Interviewer: The target here is a DUF4274 domain-containing protein from Bacillales, possibly one domain of it, and the binder is an antibody Fv with a heavy and a light chain.
Target sequence: MDDILYDESEQKRCKKIKRLDSSVLLHAVVNGYNWDDGPEAMIVAFENPACATITLFDLYERMDADYWLEMDEEEIAESEERKRWRMLAMQLKEKLADE
Starting design, heavy then light: VH: QVQLVQSGAEVKKPGSSVKVSCKASGGRYGSYSFGWVRQAPGQGLEWVGSVFATLRKTNYARKFQGRVTITADKSSNIAYMELTSLRFEDTAVYYCARKEPPEVSDTIFRTIRGLAVWGQGTTVTVSS VL: QSALTQPPSASGSPGQSVTISCTGTYNDGGYPDYVSWYQQHAGKVPKLMIFEDSERPSGVPDRFSGSKSGNTASLTVSGLQAEDEADYYCSSDLSYERTIVFGGGTKLTVL

Predicted complex (target, then binder):
């Protein structure tokens, strides 16, 4: 887990997360994530089929997806990173609404 | 910045029910998870349960399962806690609480997991 | 159900350091359980002092510090002041169960 979360390269971090086949490890990655590292690793975790639904509920809460969903369009447009956080929040909400 | 204002004190008989409200106002958007914590006279803090308003997901402490219902109306920003089959030992101050929205700037995205914002409390007295 | 055990009381003189312990299970099913600390003055609502084991919210002085080792979390209050006299509660966020458990509380007395 530590070598995944503290990898220098976003690309390497995402590759490691994509290859995980353990729901326990994916939960730990989400639980310990440094939000300053941006949305891409969490998008990859969301897309990993081994990621448990309880972990996705945790992700929704930990990133405060409602914050991103309700941010004004002008504020979202300030960066590509913000657009990606909102996209993840929207995907999480859609997926979790049926659970 | 967010403020939580709760409904007023209640006096109830054993076997009845109580419904306490908590209205959030001010502050930035986000953090629509409402928690309920109670404190009996001279006792410690006890978590009752919580609700994710947006996802309509609830979690209750095992002790209250079957007697408590926690709801929230996201559009009005009001959460409710209803406790049924009241007993003398349910006499307590009932607090609603929430986490703050994240701190976000050009270089910072910091979430605060703890219950940073608390209502003033609602005293519920169960007596004959 | 996890239980968190705190000493019922602690004390220190002004300027000293006091550490309050919180012992319980902090790793449920392989998921980390983060600890928070709350301060409550008599007749007041609780105030969040520490979250995620060791993080301070804005406005909390750095003389309040938190740590966790194994099954024991600790709150240390250094440079003890009269206004630190209060009840202190630890809590654990049980991520797998999505529940919260509070410790029994510690009454801190400043001598």
């Amino acid at each position: 887990m530590d070598d995944i979360l503290y990898d220098e390269s976003e690309q390497k971090r995402c590759k490691k997360i994509k290859r995980l086949d353990s729901s326990v490890l994916l939960h730990a990655v989400v639980n310990g994530y440094n939000w300053d590292d941006g949305p891409e690793a969490m998008i990859v975790a969301f897309e990993n089929p081994a990621c448990a639904t309880i972990t996705l509920f945790d992700l929704y809460e930990r990133m405060d997806a409602d914050y991103w969903l309700e941010m004004d369009e002008e504020e979202i447009a300030e960066s590509e990173e913000r657009k990606r956080w909102r996209m993840l929040a929207m995907q999480l909400k859609e997926k979790l609404a049926d659970e | 910045q967010v403020q939580l204002v709760q409904s007023g004190a209640e006096v109830k008989k054993p076997g009845s029910s109580v419904k306490v409200s908590c209205k959030a106002s001010g502050g930035r958007y986000g953090s629509y998870s409402f928690g309920w914590v109670r404190q009996a006279p001279g006792q410690g803090l006890e978590w009752v349960g919580s609700v994710f308003a947006t996802l309509r997901k609830t979690n209750y402490a095992r002790k209250f399962q079957g007697r408590v219902t926690i709801t929230a109306d996201k559009s009005s920003n009001i959460a409710y806690m209803e406790l049924t089959s009241l007993r003398f030992e349910d006499t307590a101050v009932y607090y609603c609480a929430r986490k703050e929205p994240p701190e976000v700037s050009d270089t910072i995205f910091r979430t605060i997991r703890g219950l940073a914002v608390w209502g003033q409390g609602t005293t519920v007295t169960v007596s004959s | 159900q996890s239980a968190l055990t705190q000493p019922p009381s602690a004390s220190g003189s002004p300027g000293q350091s006091v550490t309050i312990s919180c012992t319980g299970t902090y790793n449920d099913g392989g998921y980390p359980d983060y600890v928070s600390w709350y301060q409550q003055h008599a007749g007041k609502v609780p105030k969040l002092m520490i979250f995620e084991d060791s993080e301070r919210p804005s406005g909390v002085p750095d003389r309040f510090s938190g740590s966790k080792s194994g099954n024991t979390a600790s709150l240390t209050v250094s440079g003890l002041q009269a206004e630190d006299e209060a009840d202190y509660y630890c809590s654990s966020d049980l991520s797998y169960e999505r529940t919260i458990v509070f410790g029994g509380g510690t009454k801190l007395t400043v001598l």
How does the starting design sit?

Designer: Mostly across the target's helices, which are rich in acidic residues. Everything here, structures and binding outcomes alike, is computed; nothing has been measured. Residues count straight along each chain as shown, and I say heavy or light for the binder's own. In CDR-H1, heavy R28 pairs with the target's E75, while heavy Y29 covers Y67, E70 and M71. In CDR-H2, heavy L55 rests on the target's F57, Y60 and L96, and heavy T54 hydrogen-bonds to D66. In CDR-H3, heavy F109 sits among the target's W35, M63, W68 and W85. From CDR-L3, light R98 forms salt bridges with the target's D58 and E61.

Interviewer: The first step pairs heavy T54->V in CDR-H2 with light S95->Y in CDR-L3. How do they change affinity for the target?

Designer: Together they probably lower it, so the starting design stays the working design. Heavy T54 hydrogen-bonds to the target's D66 and touches K93; V54 keeps the touch but, having no polar group, loses the bond. That may be part of the cost. Light S95 only grazes the target's H27 and I54, whereas Y95 lies on H27, where light Y31 no longer does. The pair can't be separated.

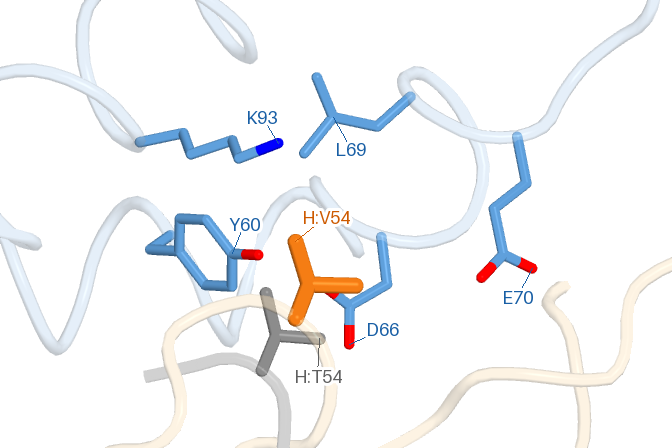
Heavy T54->V, with the old side chain in gray, the new one in orange and target residues Y60, D66, L69, E70 and K93 in blue. Only one of the repeated predictions is pictured each time, with dashes for its possible hydrogen bonds; some don't hold up in repeat predictions, and the text doesn't count them.

Interviewer: The next step is heavy Y32->H in CDR-H1. Is it tolerated without loss of affinity?

Designer: Yes, and predicted affinity even improves, so H32 enters the working design. Heavy Y32 rests on the target's D66 and E70; H32 is modelled against E61 instead. Heavy L55 also reaches the target's A97, though heavy R28 loses its salt bridge with E75. That is a mixed trade, but histidine can carry positive charge, which plausibly suits such an acidic neighborhood.

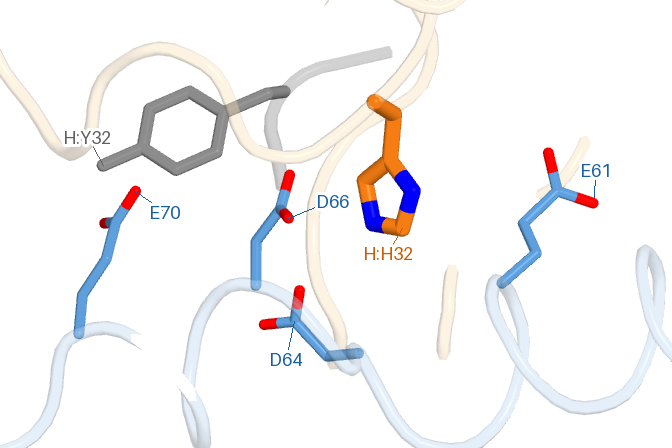
Heavy Y32->H beside target residues E61, D64, D66 and E70.

Interviewer: Would light S95->T, a small change in CDR-L3, hurt how this binder sticks to the target?

Designer: No, the prediction is that it helps, and T95 joins H32 in the working design. The local picture hardly moves: S95 and T95 both sit at the margin of the target's H27 and I54. Elsewhere, heavy F52 gains contact with the target's Y60, and heavy I108 replaces heavy F109 against W35. None of this clearly explains the gain.

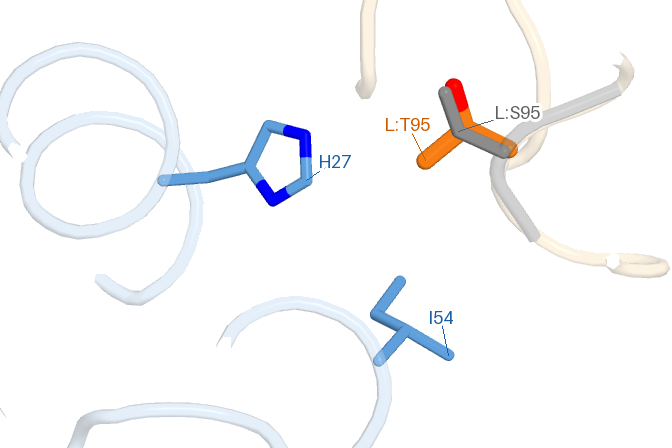
Light S95->T near target residues H27 and I54.

Interviewer: Now heavy L55->N in CDR-H2. If it were adopted, would it be worth keeping for binding purposes?

Designer: No, binding is predicted to decline sharply, and L55 stays. Heavy L55 nestles against the target's F57, Y60, K93 and L96. N55 touches only F57 and A97, though its side chain hydrogen-bonds to the backbone of L96. The whole pose shifts, and heavy G30, S31 and H32 lose backbone hydrogen bonds to the target's E70, D64 and D66. A likely reason is that a small polar side chain is a poor substitute for leucine on a largely greasy patch.

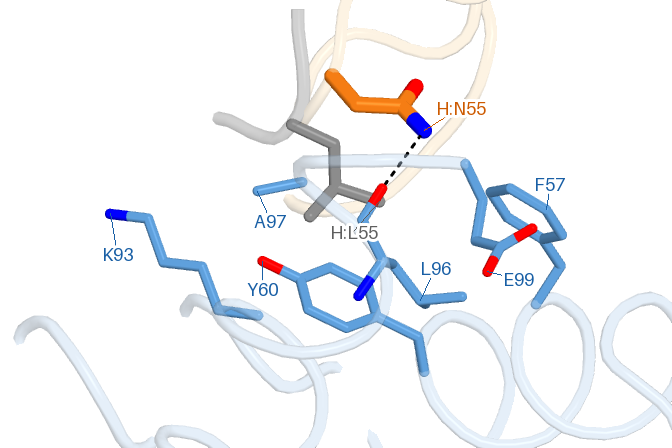
Heavy L55->N near target residues F57, Y60, K93, L96, A97 and E99.

Interviewer: Explain what heavy K99->R plus heavy R113->Y, both in CDR-H3, does to the binding of the binder.

Designer: It is expected to impair binding, so neither change is kept. Heavy K99 lies against the target's E61 and forms a salt bridge with it; R99 keeps only the salt bridge. Heavy R113 hydrogen-bonds to the target's N31, pairs with D58 and crowds the like-charged R62. Y113 bonds to D58 instead and still rests on R62. An ionic pair goes, but so does a repulsion, so the contacts don't say which change costs more.

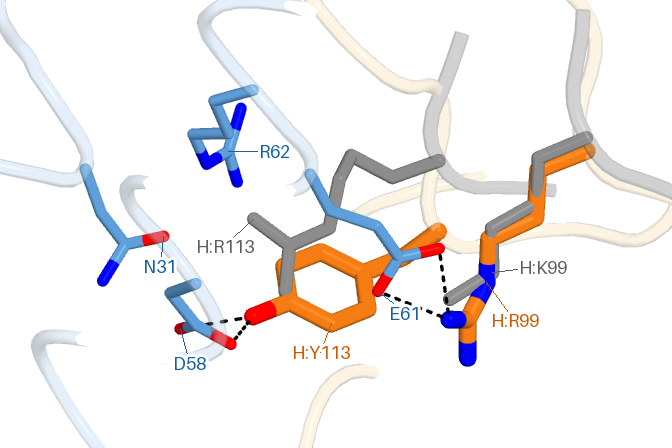
Heavy K99->R and heavy R113->Y near target residues N31, D58, E61 and R62.

Interviewer: I would like to learn whether heavy T54->N in CDR-H2 plus heavy R110->K in CDR-H3 is expected to keep, gain or lose binding.

Designer: Likely to keep it, at about the same level, so the working design is unchanged. N54 holds the hydrogen bond to the target's D66 and adds one to E70, but leaves K93. Heavy R110 sits near the like-charged R62 of the target, while K110 makes no lasting contact. Backbone hydrogen bonds from heavy G30 and S31 disappear. Asparagine's polarity may help to offset those losses.

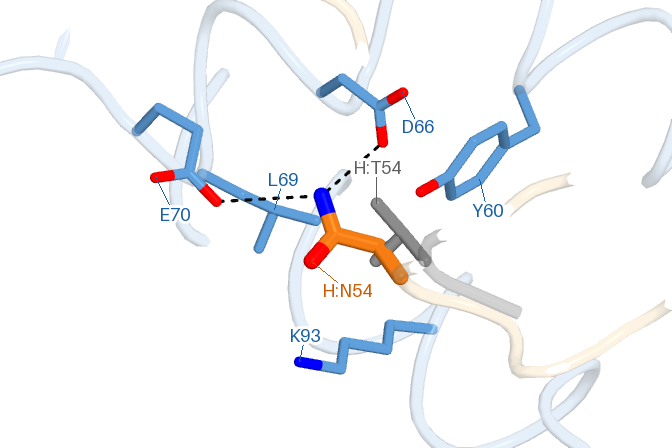
Heavy T54->N near target residues Y60, D66, L69, E70 and K93.

Interviewer: The same position again, this time heavy T54->D alone. How does that change affinity?

Designer: It probably lowers it, and T54 remains. D54 gains a salt bridge with the target's K93 and a hydrogen bond to Y60, and heavy K74 picks up a salt bridge with E70. But D54 now faces the target's D66, where threonine had a hydrogen bond. Repulsion between the two acids is the likeliest cost, apparently outweighing the new contacts.

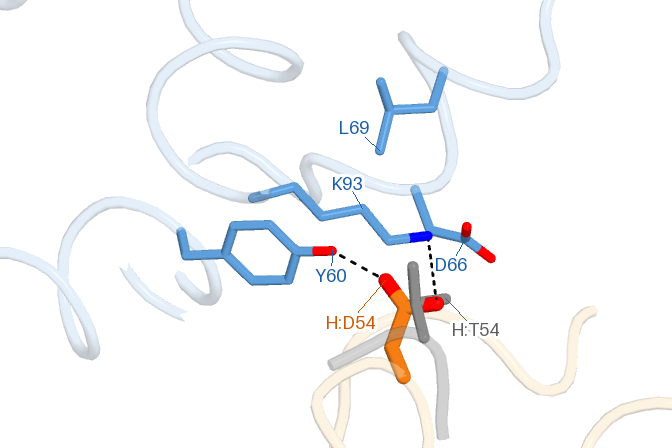
Heavy T54->D near target residues Y60, D66, L69 and K93.

Interviewer: Is heavy L55->W in CDR-H2, together with heavy S105->Y in CDR-H3, tolerated without loss of affinity?

Designer: No, a large loss is predicted, and both changes are dropped. W55 still covers the target's F57, Y60 and L96 and adds A97, but leaves K93. Position 105 has no lasting target contact before or after. Around them, heavy H32 moves from the target's D66 to E61, and heavy G30 loses its backbone hydrogen bond to E70. Tryptophan may simply be too bulky here, though the pairing leaves that unproven.

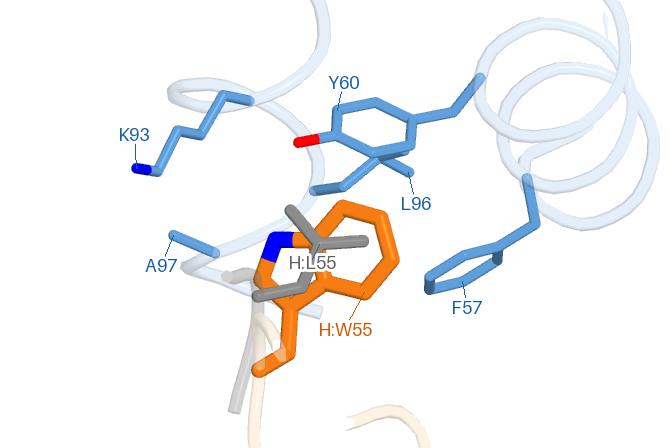
Heavy L55->W near target residues F57, Y60, K93, L96 and A97.

Interviewer: Over to the light chain: would Y34->K in CDR-L1 hurt how this binder sticks to the target?

Designer: No, likely no real effect, so Y34 stays in the working design. Light Y34 rests on the target's N31. K34 gives that up and ends near R62, a like charge. Heavy F52 also leaves the target's Y60. Perhaps little is lost because the tyrosine touched just one target residue.

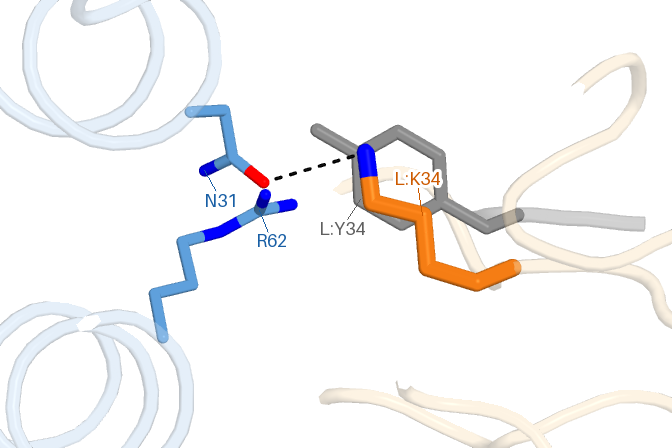
Light Y34->K near target residues N31 and R62.

Interviewer: If heavy G30->R in CDR-H1 plus heavy D106->Y in CDR-H3 were adopted, would the pair be worth keeping?

Designer: No, predicted binding declines with it, and the working design stands. The backbone of heavy G30 hydrogen-bonds to the target's E70; R30 loses that and only brushes D66. Heavy S31 loses its backbone bond to the target's D64 as well. Position 106 has no steady target contact either way. The bulk of arginine may disturb this close backbone approach, but the changes aren't tested apart.

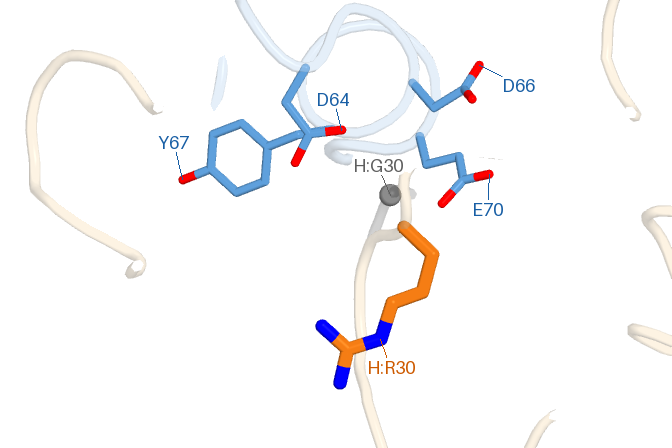
Heavy G30->R near target residues D64, D66, Y67 and E70.

Interviewer: Explain what heavy S105->I, alone in CDR-H3, does to binding.

Designer: It is predicted to impair binding, so S105 stays. Neither side chain has a steady partner on the target. The neighbors do rearrange: heavy F109 gains the target's W35 and M63, and heavy P102 gains Y67, while heavy K99 no longer rests against E61 and heavy I108 leaves W35. These contacts don't account for the loss.

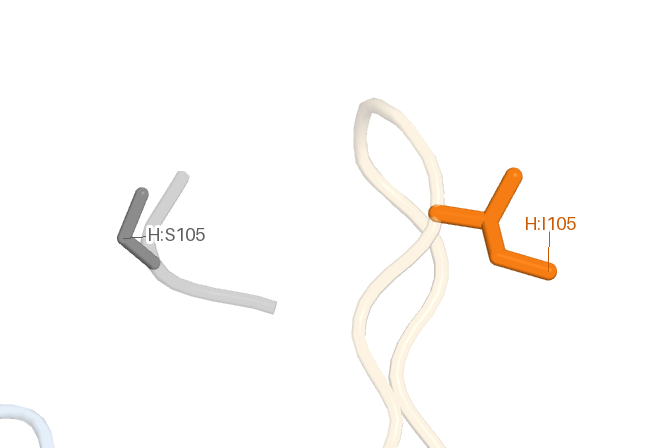
Heavy S105->I, with the old binder laid onto the new pose and no target residue close enough to be drawn.

Interviewer: And is the heavy I108->G variant, also in CDR-H3, expected to keep, gain or lose binding to the target?

Designer: Likely to keep it, with no gain that would alter the working design. Heavy I108 rests on the target's W35, while G108 has only a faint contact with D36. Heavy T111 loses a side-chain hydrogen bond to the backbone of the target's E61, but heavy K99 gains one there. Heavy F109 also reaches M63. Gains nearby may compensate for the missing side chain.

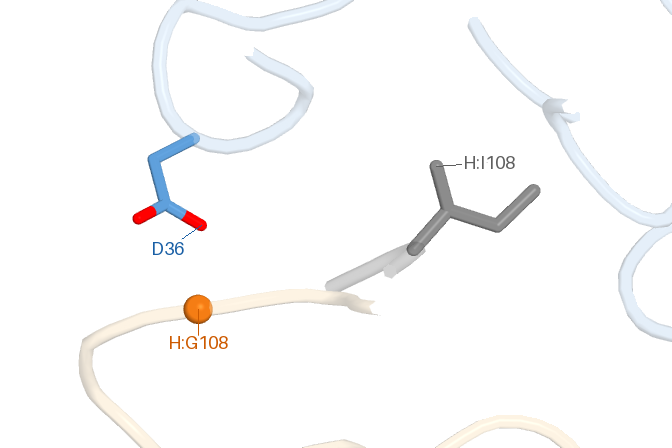
Heavy I108->G near target residue D36, with the old binder laid onto the new pose.

Interviewer: How does heavy H32->Q in CDR-H1 plus light T95->L in CDR-L3 change affinity?

Designer: It probably lowers it, so H32 and T95 both remain. In the working design, heavy H32 sits against the target's D66 and E70, with a side-chain hydrogen bond to E70 and a backbone one to D66. Q32 merely skims E61 and D64. Light L95 keeps the same marginal place near H27 and I54. Glutamine cannot take on positive charge as histidine can, which may matter beside these acids, but light L95 could share the blame.

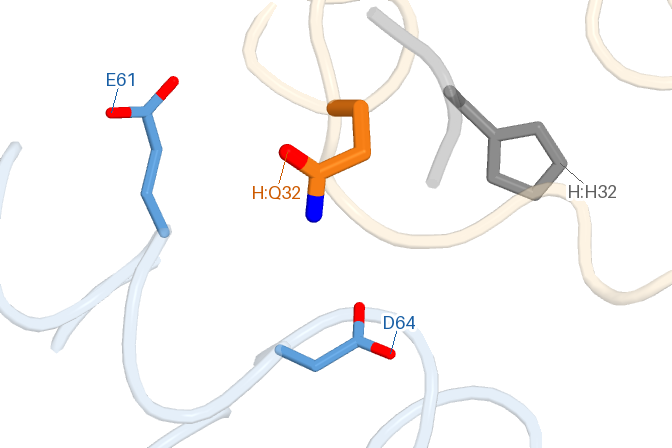
Heavy H32->Q near target residues E61 and D64, with the old binder laid onto the new pose.

Interviewer: Is heavy K99->Y in CDR-H3 tolerated without loss of affinity?

Designer: No, much of the predicted affinity is lost, and K99 stays. Heavy K99 rests on the target's E61 and forms a salt bridge with it; Y99 hardly meets that residue. Light R98 picks up a salt bridge with E61, yet heavy R113 loses its hydrogen bond to N31. The simplest reading is that neutral tyrosine cannot replace lysine's charge opposite E61.

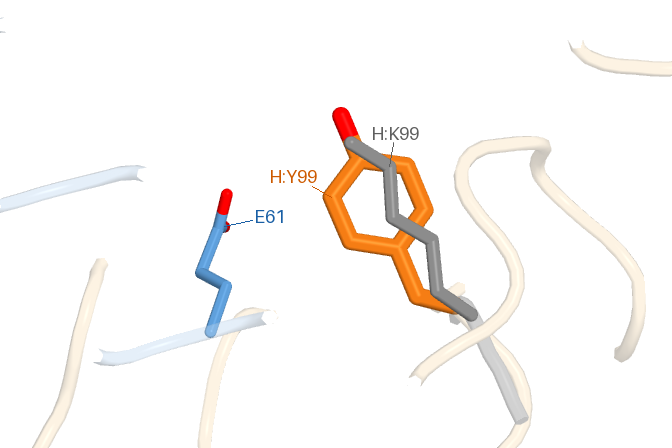
Heavy K99->Y near target residue E61.

Interviewer: Heavy R113->Y returns, now with light Y96->L in CDR-L3. Would this pair hurt binding?

Designer: No, it should help, and both changes enter the working design beside heavy H32 and light T95. Y113 keeps the hydrogen bond to the target's N31 and the contact with R62, while giving up the salt bridge with D58. Light L96 has a looser hold on I54 than Y96 had, but light R98 now touches I54. Removing a positive charge beside R62 may ease repulsion. Since Y113 ranks lower when paired with heavy R99, its own share remains uncertain.

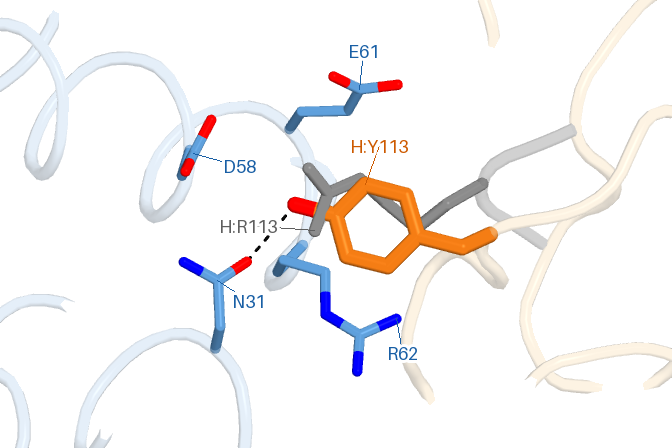
Heavy R113->Y near target residues N31, D58, E61 and R62.

Interviewer: If heavy Y29->K in CDR-H1 plus heavy F52->L in CDR-H2 were adopted, would it be worth keeping?

Designer: Not especially; binding is predicted to barely change, and the working design keeps Y29 and F52. Heavy Y29 covers the target's Y67, E70 and M71 and hydrogen-bonds to E75. K29 has only loose contacts with D64, Y67 and E70. Heavy L52 still rests on E61, as F52 does, and heavy R28 gains a salt bridge with D64. Lysine's positive charge may partly make up for the lost tyrosine contacts in this acidic area.

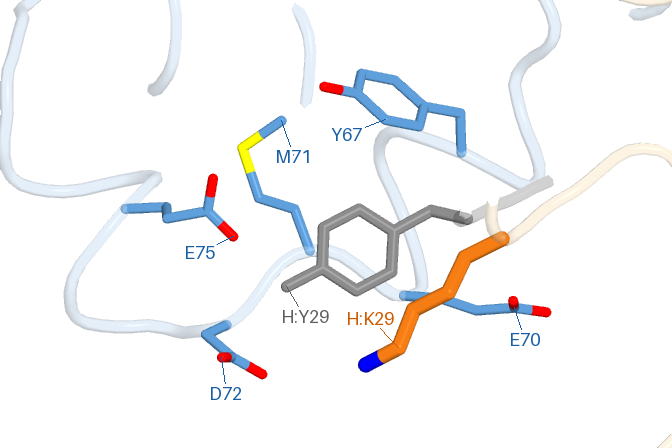
Heavy Y29->K near target residues Y67, E70, M71, D72 and E75.

Interviewer: Explain what heavy K99->R plus heavy I108->T, both in CDR-H3, does to binding.

Designer: It is expected to impair binding, so neither is adopted. R99 matches K99 on paper, with the same contact and salt bridge to the target's E61. Heavy I108 rests on D36, which T108 scarcely reaches, and heavy T111 loses its side-chain bond to the backbone of E61. Those contacts don't explain the drop, and the pair can't be split.

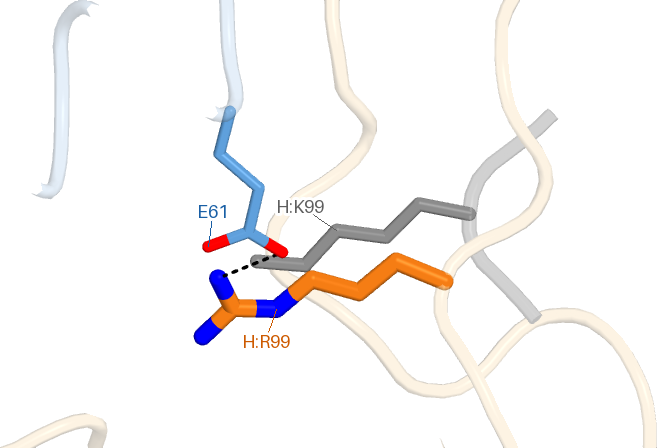
Heavy K99->R near target residue E61.

Interviewer: So which design comes out on top?

Designer: The working design that took in heavy R113->Y and light Y96->L. With heavy Y32->H and light S95->T, it differs from the start at four positions and is predicted to bind far better.
Final design, heavy then light: VH: QVQLVQSGAEVKKPGSSVKVSCKASGGRYGSHSFGWVRQAPGQGLEWVGSVFATLRKTNYARKFQGRVTITADKSSNIAYMELTSLRFEDTAVYYCARKEPPEVSDTIFRTIYGLAVWGQGTTVTVSS VL: QSALTQPPSASGSPGQSVTISCTGTYNDGGYPDYVSWYQQHAGKVPKLMIFEDSERPSGVPDRFSGSKSGNTASLTVSGLQAEDEADYYCSSDLTLERTIVFGGGTKLTVL

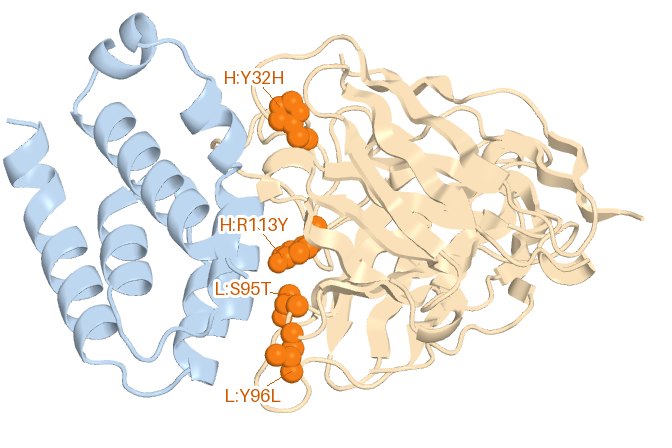
The whole final complex, with the target in pale blue, the binder in pale orange and the side chains that differ from the start as orange spheres.

Interviewer: What does this target want from a binder?

Designer: The predictions favor a greasy side chain of leucine's size at heavy 55, over the target's F57, Y60 and L96: asparagine fares far worse alone, as does tryptophan in a pair. They favor lysine at heavy 99, facing E61. Tyrosine is much worse there, and arginine appears only in two losing pairs, so its own effect is open.

Heavy 54 wants a polar, uncharged side chain near D66. Threonine serves well and asparagine holds level in a pair; aspartate loses, as does valine in a pair. Histidine suits heavy 32, beside D66 and E70. At light 95, threonine improves on serine, while larger side chains appear only in losing pairs. Tyrosine at heavy 113 can work near N31 and R62, depending on its company.

Light 34 and heavy 108 look forgiving, as do heavy 29 and 52 when changed together. What to avoid is an acid facing D66, the loss of the positive charge opposite E61, and a polar stand-in for heavy L55. Isoleucine at heavy 105 is also disfavored, a reminder that a position without target contact can still matter.